Researcher: How does an antibody grip a surface that mixes exposed tyrosines, a glycine-rich stretch and charges of both signs? That is the problem at this site on membrane-bound lytic murein transglycosylase C from Vibrionaceae.

Target sequence: MQVIPKTAGADVFNLVKKKPGIPTKEYLFDPANNIDTGAAYFHILKTRYLRDVKNPTSLHFSMISAYNGGTGGVLSTFHPDRKVAMNKLNSMQPKQVYDALTTQHPKGEARRYVQKVLYFQKDFNEGKL

Starting Fv: VH: QVQLVQSGAEVKKPGSSVKVSCKASGGSFRMSVLSWVRQAPGQGLEWMGGIVPRLGEINYAQKFQGRVTITADESTSTAYMELSSLRSEDTAVYYCARGDLFNRALAFWGQGTLVTVSS VL: DIQMTQSPSSLSASVGDRVTITCRASQSVDDFLNWYQQKPGKAPKLLIYAADKLRSGVPSRFSGSGSGTDFTLTISSLQPEDFATYYCQQEYQVIYTFGQGTKVEIK

Here is the predicted structure of the unmutated complex.
């Protein structure tokens, strides 16, 4: 299972940085541009929808979860109100954020997705892939 | 070109249900943020709920929770809104409106569907 | 649900006037605030997104400002075609809400 089709690098943030044309305005994607679409979505997640997540590791986990299940699912894992959810997320250690996203996210697919992506990323970073 | 074309006007009796369709063209339907917004005669805009097919995300305004069902069919690029237990105050123009995952603002609107609830 | 309150509910102004419409949220919505224009018998039209970003094709006499709970739509020099009702809408929470609208009438 991959976050971005087989072009994913060792770090989701580094993949986004490698796509310098990523739009900052209104943007509708054609399905034929799935790779560009994935990078653009990670960019908007980082720069707008999840920009208030302070810890980089917690942000990484949250972006992976939101890529699959949306920002709404990430925030509702912590609280129904977005402001309160963000405050709670930011008060936790990254391991606690990971545990919440993988055990308490409302969608089972999103819970498994975070685990699968981070397992794959760990293997890639360690040269096992 | 992004276009949203809605089903035609309907006349319904109190207690029945109505299902309005919204066919989308242009852009990626899967990456869309699709909303249903109604407007009673002489009244303001009222968000009913929305769906994001890519994310499996469906949300309803509290006022309509339990009476509204929003679905999407990716194979036909069509969203649906069904409102049950109709009352006379549900008489309104029902709009579908569309943003996407990169800008959720409702940039594109359907032509509206008048639903009249009368005995 | 976050409540959005617009002020005034209606106003009358002359061509060339500067018009200001305010929108207040019951809780912070950061900059996740959009403005729409609706003319009679027509669907709404997006003017401004992200509080202050002008949609492509919208005349530059329209501008938005604010963040948090207080937002303003300004028409710097009112034109005859600006006769319409204006709505703010928050997308900060997963459940969106609209303001009640501000009707702008041209004298």
């Amino acid at each position: 299972m991959q976050v971005i089709p087989k072009t994913a690098g060792a770090d989701v943030f580094n993949l986004v940085k490698k796509k310098p044309g990523i739009p900052t305005k209104e943007y509708l994607f054609d399905p034929a541009n799935n790779i560009d679409t994935g990078a653009a979505y990670f960019h908007i997640l980082k720069t707008r929808y999840l920009r208030d997540v302070k810890n980089p590791t917690s942000l990484h986990f949250s972006m992976i979860s939101a890529y699959n299940g949306g920002t709404g699912g990430v925030l509702s894992t912590f609280h129904p109100d977005r402001k309160v959810a963000m405050n709670k997320l930011n008060s936790m250690q990254p391991k606690q954020v990971y545990d919440a996203l993988t055990t308490q996210h409302p969608k089972g697919e999103a819970r498994r997705y975070v685990q699968k992506v981070l397992y794959f990323q760990k293997d890639f970073n360690e040269g096992k892939l | 070109q992004v276009q949203l074309v809605q089903s035609g006007a309907e006349v319904k009796k109190p207690g029945s249900s109505v299902k309005v369709s919204c066919k989308a063209s242009g852009g990626s339907f899967r990456m869309s943020v699709l909303s249903w917004v109604r407007q009673a005669p002489g009244q303001g805009l009222e968000w009913m709920g929305g769906i994001v097919p890519r994310l499996g995300e469906i949300n309803y305004a509290q006022k309509f929770q339990g009476r509204v069902t929003i679905t999407a069919d990716e194979s036909t690029s069509t969203a649906y809104m069904e409102l049950s237990s109709l009352r006379s105050e549900d008489t309104a123009v029902y709009y579908c409106a569309r943003g996407d995952l990169f800008n959720r603002a409702l940039a594109f609107w359907g032509q509206g569907t008048l639903v009249t609830v009368s005995s | 649900d976050i409540q959005m309150t617009q002020s005034p509910s209606s106003l009358s102004a002359s061509v060339g006037d500067r018009v200001t419409i305010t929108c207040r949220a019951s809780q912070s919505v950061d900059d996740f605030l959009n403005w729409y224009q609706q003319k009679p018998g027509k669907a709404p039209k997006l003017l401004i997104y992200a509080a202050d970003k002008l949609r492509s094709g919208v005349p530059s006499r329209f501008s938005g400002s604010g963040s948090g709970t207080d937002f303003t739509l300004t028409i710097s020099s009112l034109q005859p075609e600006d006769f319409a009702t204006y709505y703010c809408q928050q997308e900060y929470q997963v459940i969106y809400t609209f303001g009640q609208g501000t009707k702008v009438e041209i004298k």

Modeller: All structures and binding effects here are computed, not measured. Numbering is sequential along each chain. HC and LC mark the antibody's heavy and light chains, and unmarked residues are the target's. Each mutant is compared with the reference, the best design so far.

Researcher: Would HC p.Gly56Arg, in CDR-H2, improve on the starting design?

Modeller: Yes, a predicted improvement, and it becomes the reference. Glycine offers only a backbone hydrogen bond to Lys107. Arginine keeps that, hydrogen-bonds to the side chain and backbone of Asn68, and forms a salt bridge with Glu109. Its long, positive side chain seems well matched to these partners.

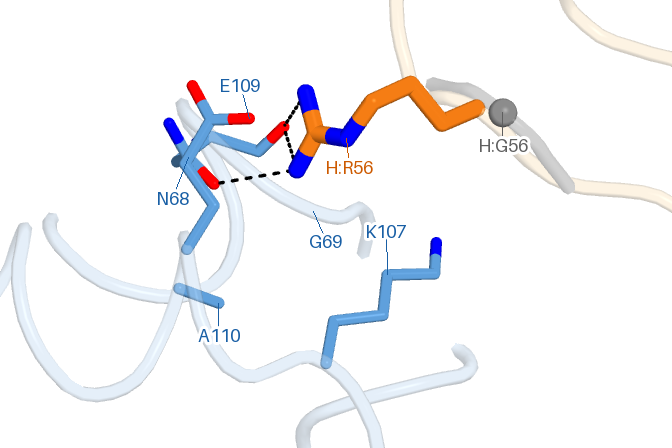
HC p.Gly56Arg near Asn68, Lys107 and Glu109, with the old side chain gray, the new one orange and target residues blue. Dashes in these pictures mark polar contacts in a single prediction; the text follows the consensus of the predictions, so the two can differ.

Researcher: Does HC p.Glu57Asp/LC p.Asp31Gln leave binding better or worse?

Modeller: Far worse, by prediction. In CDR-L1, neutral LC Gln31 loses the aspartate's salt bridges to Arg48 and Arg51. The pose shifts, and HC Asp57 pairs with Arg82, where the glutamate only grazed Lys107. The lost charge pairing is a plausible cause, but the edits are not separated.

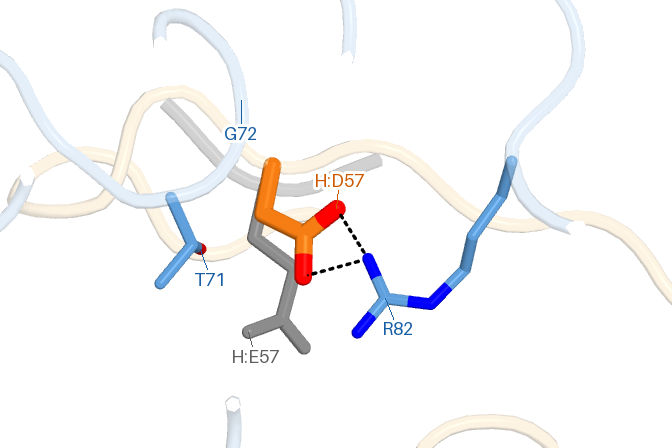
HC p.Glu57Asp near Thr71, Gly72 and Arg82, with the old binder overlaid on the new pose.

Researcher: Is HC p.Leu55Val/p.Phe108Val worse at binding than the reference?

Modeller: No, it is predicted to be better, and both edits carry forward. HC Val55 gives up leucine's contact with Tyr41 but lies against Asn68 as well as Gly69 and Gly70. In CDR-H3, HC Val108 loses phenylalanine's contact with Phe29. The pose shifts, HC Arg54 engages Tyr67 more fully, and HC Glu57 hydrogen-bonds to the Gly72 backbone. CDR-H2 may sit more snugly, though neither edit can take sole credit.

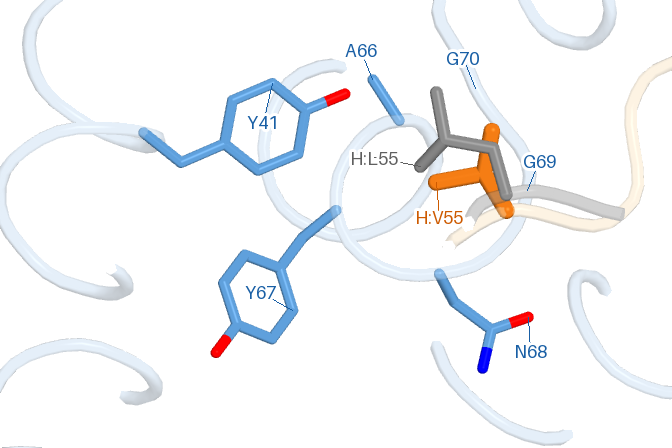
HC p.Leu55Val beside Tyr41, Asn68, Gly69 and Gly70.

Researcher: Is LC p.Phe32Ser/p.Ala50Trp a better binder than this new reference?

Modeller: No, a poorer one in the prediction. LC Phe32 rests against Arg48, Tyr49 and Arg82, whereas serine only hydrogen-bonds to Arg48. In CDR-L2, LC Trp50 covers Phe29 and Arg48, where alanine hardly reaches the target. The added surface apparently fails to replace the lost ring.

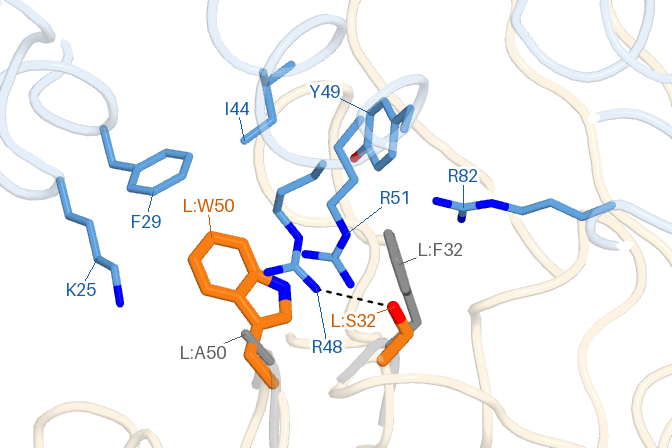
LC p.Phe32Ser/p.Ala50Trp among Phe29, Arg48, Tyr49 and Arg82.

Researcher: Would swapping in HC p.Gly27Arg improve matters?

Modeller: No, it is modelled as a lateral change, so the reference stays. Neither residue at this CDR-H1 position makes lasting contact with the target.

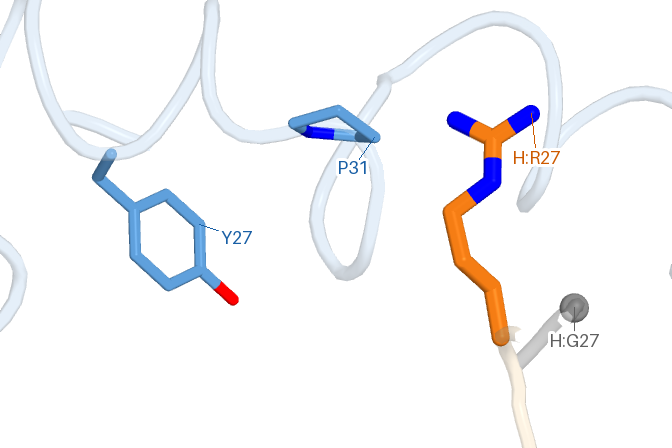
HC p.Gly27Arg with target Tyr27 and Pro31.

Researcher: Tell me whether HC p.Glu57Asp/p.Leu101Trp binds better or worse.

Modeller: Much worse, as computed. The shorter HC Asp57 loses the hydrogen bond to Gly72. In CDR-H3, leucine's packing on Tyr41 goes, and tryptophan finds no stable partner. The pose moves and HC Arg54 leaves Tyr67. Lost reach, excess bulk or both could be responsible.

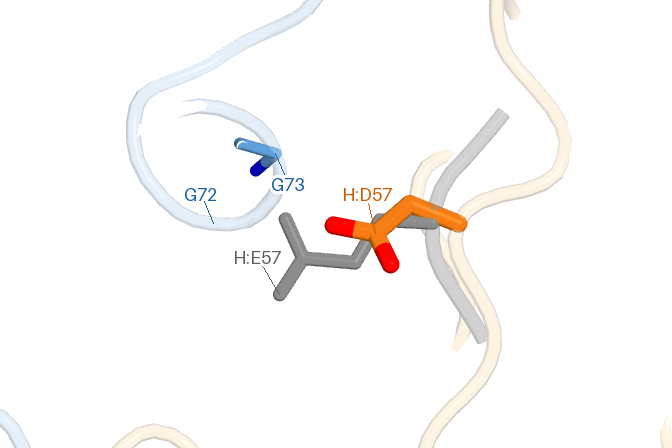
HC p.Glu57Asp near Gly72 and Gly73, with the old binder overlaid on the new pose.

Researcher: Is HC p.Arg54His/LC p.Tyr92Ile worse than the reference?

Modeller: Yes, predicted to be far worse. HC His54 keeps the hydrogen bond to the Tyr67 backbone but loses arginine's packing and hydrogen bond with that side chain. In CDR-L3, LC Ile92 still touches Arg82, as tyrosine does. That points toward the shorter histidine, without isolating it.

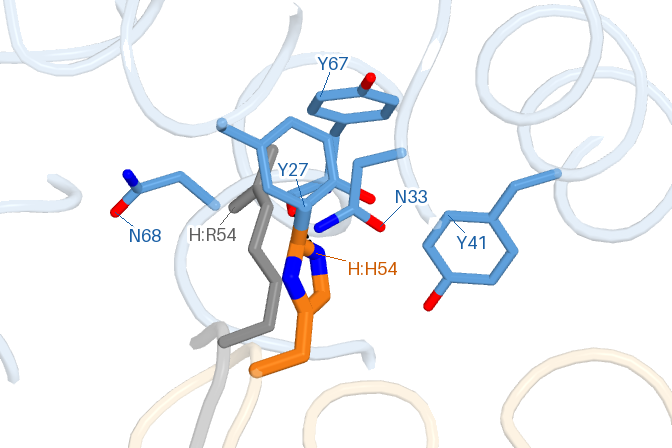
HC p.Arg54His near Tyr41, Tyr67 and Asn68.

Researcher: Does LC p.Tyr92Arg make a better binder?

Modeller: No, a poorer one is expected. Arginine still lies against Arg82 and gains a salt bridge to Asp52, but it brings positive charges together. The pose shifts, breaking the salt bridge from LC Asp30 to Arg51 and parting LC Phe32 from Arg82. Repulsion may outweigh the new pairing.

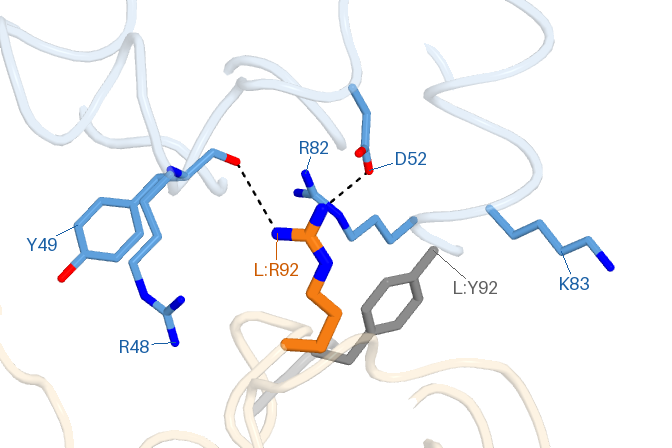
LC p.Tyr92Arg near Asp52 and Arg82.

Researcher: Would HC p.Arg56Tyr/LC p.Tyr92Asn be an improvement?

Modeller: No, a large predicted setback. HC Tyr56 keeps the backbone bond to Lys107 but loses Asn68 and Glu109. LC Asn92 trades packing on Arg82 for hydrogen bonding, while LC Gln93 loses its bond to the Arg82 backbone. Removing the arginine probably matters, though either edit could contribute.

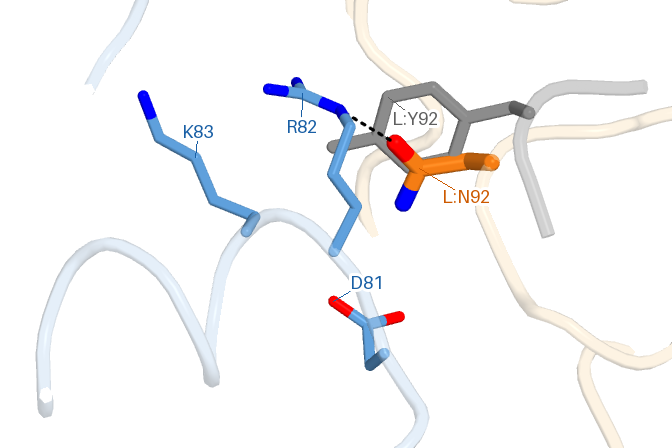
LC p.Tyr92Asn beside Asp81, Arg82 and Lys83.

Researcher: Does HC p.Phe102Leu leave binding better or worse?

Modeller: Neither; predicted binding is about equal, and the reference stands. Leucine sits against Ala40 and Tyr41 just as phenylalanine does, suggesting that this CDR-H3 position needs hydrophobic surface but not necessarily a ring.

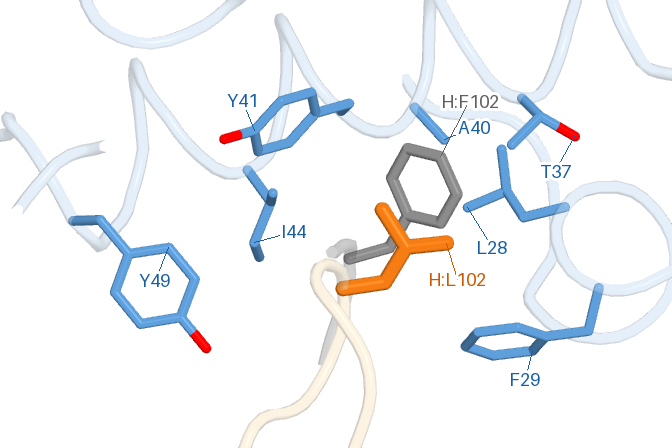
HC p.Phe102Leu beside Ala40 and Tyr41.

Researcher: Is LC p.Phe32Ser on its own worse than the reference?

Modeller: Yes, far worse in the model. The ring's packing on Arg48, Tyr49 and Arg82 disappears, serine merely brushes Arg48 and Arg51, and the pose shifts. A small polar group seems unable to replace a flat face against arginines and tyrosine. The milder predicted loss alongside LC Trp50 suggests that the tryptophan partly compensates.

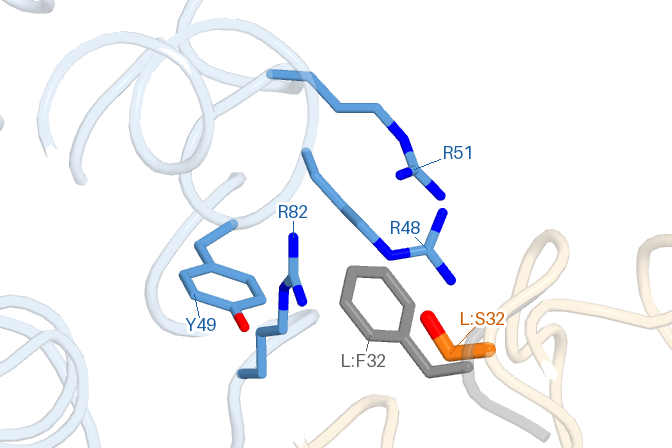
LC p.Phe32Ser among Arg48, Tyr49, Arg51 and Arg82.

Researcher: Is HC p.Arg56Trp/LC p.Tyr92Phe the better binder?

Modeller: No, it is predicted to be poorer. HC Trp56 retains only the backbone bond to Lys107, while LC Phe92 preserves the packing on Arg82. The likelier cost is losing Asn68 and Glu109, although the edits come together.

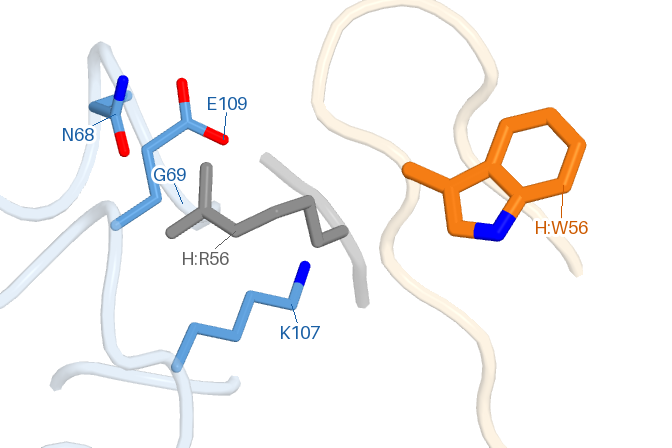
HC p.Arg56Trp near Asn68, Lys107 and Glu109.

Researcher: Would HC p.Arg56Glu/LC p.Gln93Asp improve on the reference?

Modeller: No, the prediction is a major setback. HC Glu56 loses Asn68 and puts a negative charge near Glu109, replacing attraction with likely repulsion. LC Asp93 gives up glutamine's hydrogen bonds to Asp81 and the Arg82 backbone, and scarcely reaches Arg82. Both changes look unfavorable.

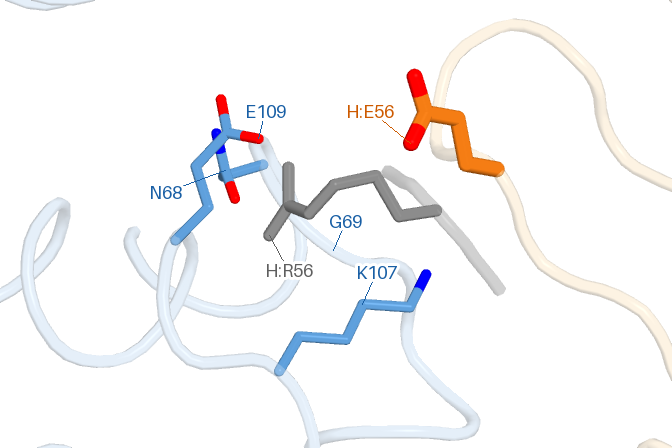
HC p.Arg56Glu near Asn68, Lys107 and Glu109.

Researcher: Is binding better or worse with HC p.Val55Ser/p.Arg104Gly?

Modeller: Predicted to be much worse. HC Ser55 keeps Gly69 and the backbone bond to Lys107 but loses Asn68 and Gly70. In CDR-H3, HC Arg104 lies against Tyr49 and hydrogen-bonds to it through its own backbone, whereas glycine is almost out of contact. The pose shifts, and this pair cannot show which loss dominates.

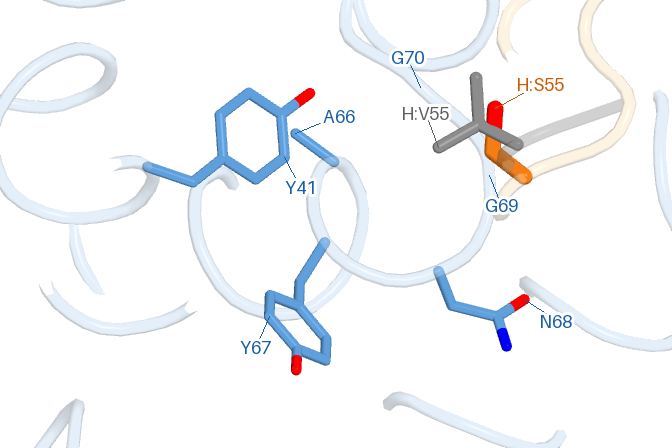
HC p.Val55Ser beside Asn68, Gly69 and Gly70.

Researcher: Is HC p.Arg104Gly alone worse than the reference?

Modeller: Yes, it is enough for a large predicted loss. The backbone bond to Tyr49 survives, but the packing goes, the pose shifts and LC Phe32 leaves Arg82. Arginine's contact with the tyrosine seems to outweigh its unfavorable closeness to Arg82, though glycine may also loosen the loop.

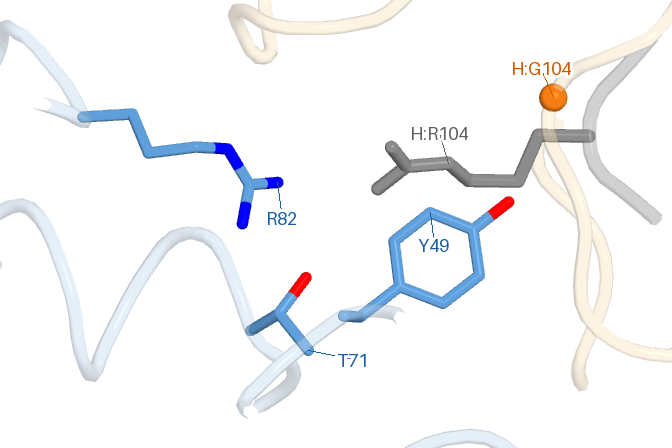
HC p.Arg104Gly near Tyr49, Thr71 and Arg82.

Researcher: Which design is best overall?

Modeller: The one carrying HC p.Leu55Val/p.Gly56Arg/p.Phe108Val. It is predicted to bind far better than the start, with a confidently modelled interface.

Final Fv: VH: QVQLVQSGAEVKKPGSSVKVSCKASGGSFRMSVLSWVRQAPGQGLEWMGGIVPRVREINYAQKFQGRVTITADESTSTAYMELSSLRSEDTAVYYCARGDLFNRALAVWGQGTLVTVSS VL: DIQMTQSPSSLSASVGDRVTITCRASQSVDDFLNWYQQKPGKAPKLLIYAADKLRSGVPSRFSGSGSGTDFTLTISSLQPEDFATYYCQQEYQVIYTFGQGTKVEIK

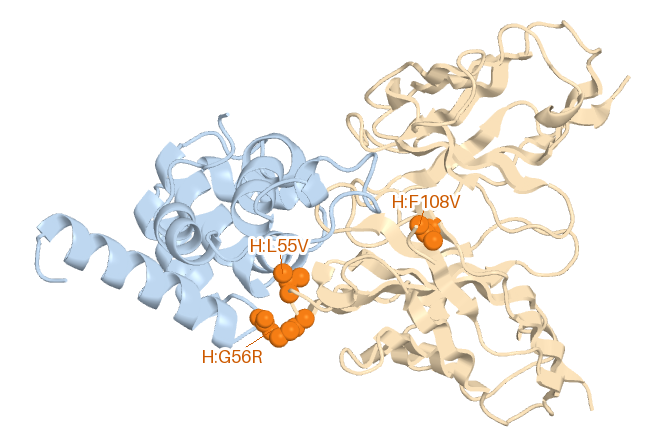
The final complex, with the target pale blue, the binder pale orange and side chains that differ from the start as orange spheres.

Researcher: What does this target want from a binder?

Modeller: The predictions favor arginine at HC 56 for Asn68 and Glu109, an aromatic ring at LC 32 against Arg48, Tyr49 and Arg82, and arginine at HC 104 against Tyr49. Single edits support each of these. At HC 102, either phenylalanine or leucine covers Ala40 and Tyr41.

Less firmly, from paired edits, they favor compact HC Val55 against the glycine-rich stretch, long HC Arg54 and HC Glu57 reaching Tyr67 and Gly72, and HC Leu101 on Tyr41. The same goes for acidic LC Asp31 facing Arg48 and Arg51, and neutral LC Gln93 bonding to Asp81 and Arg82.

They argue against positive charge at LC 92, negative charge near Glu109, and stripping away the side chains that cover Tyr49.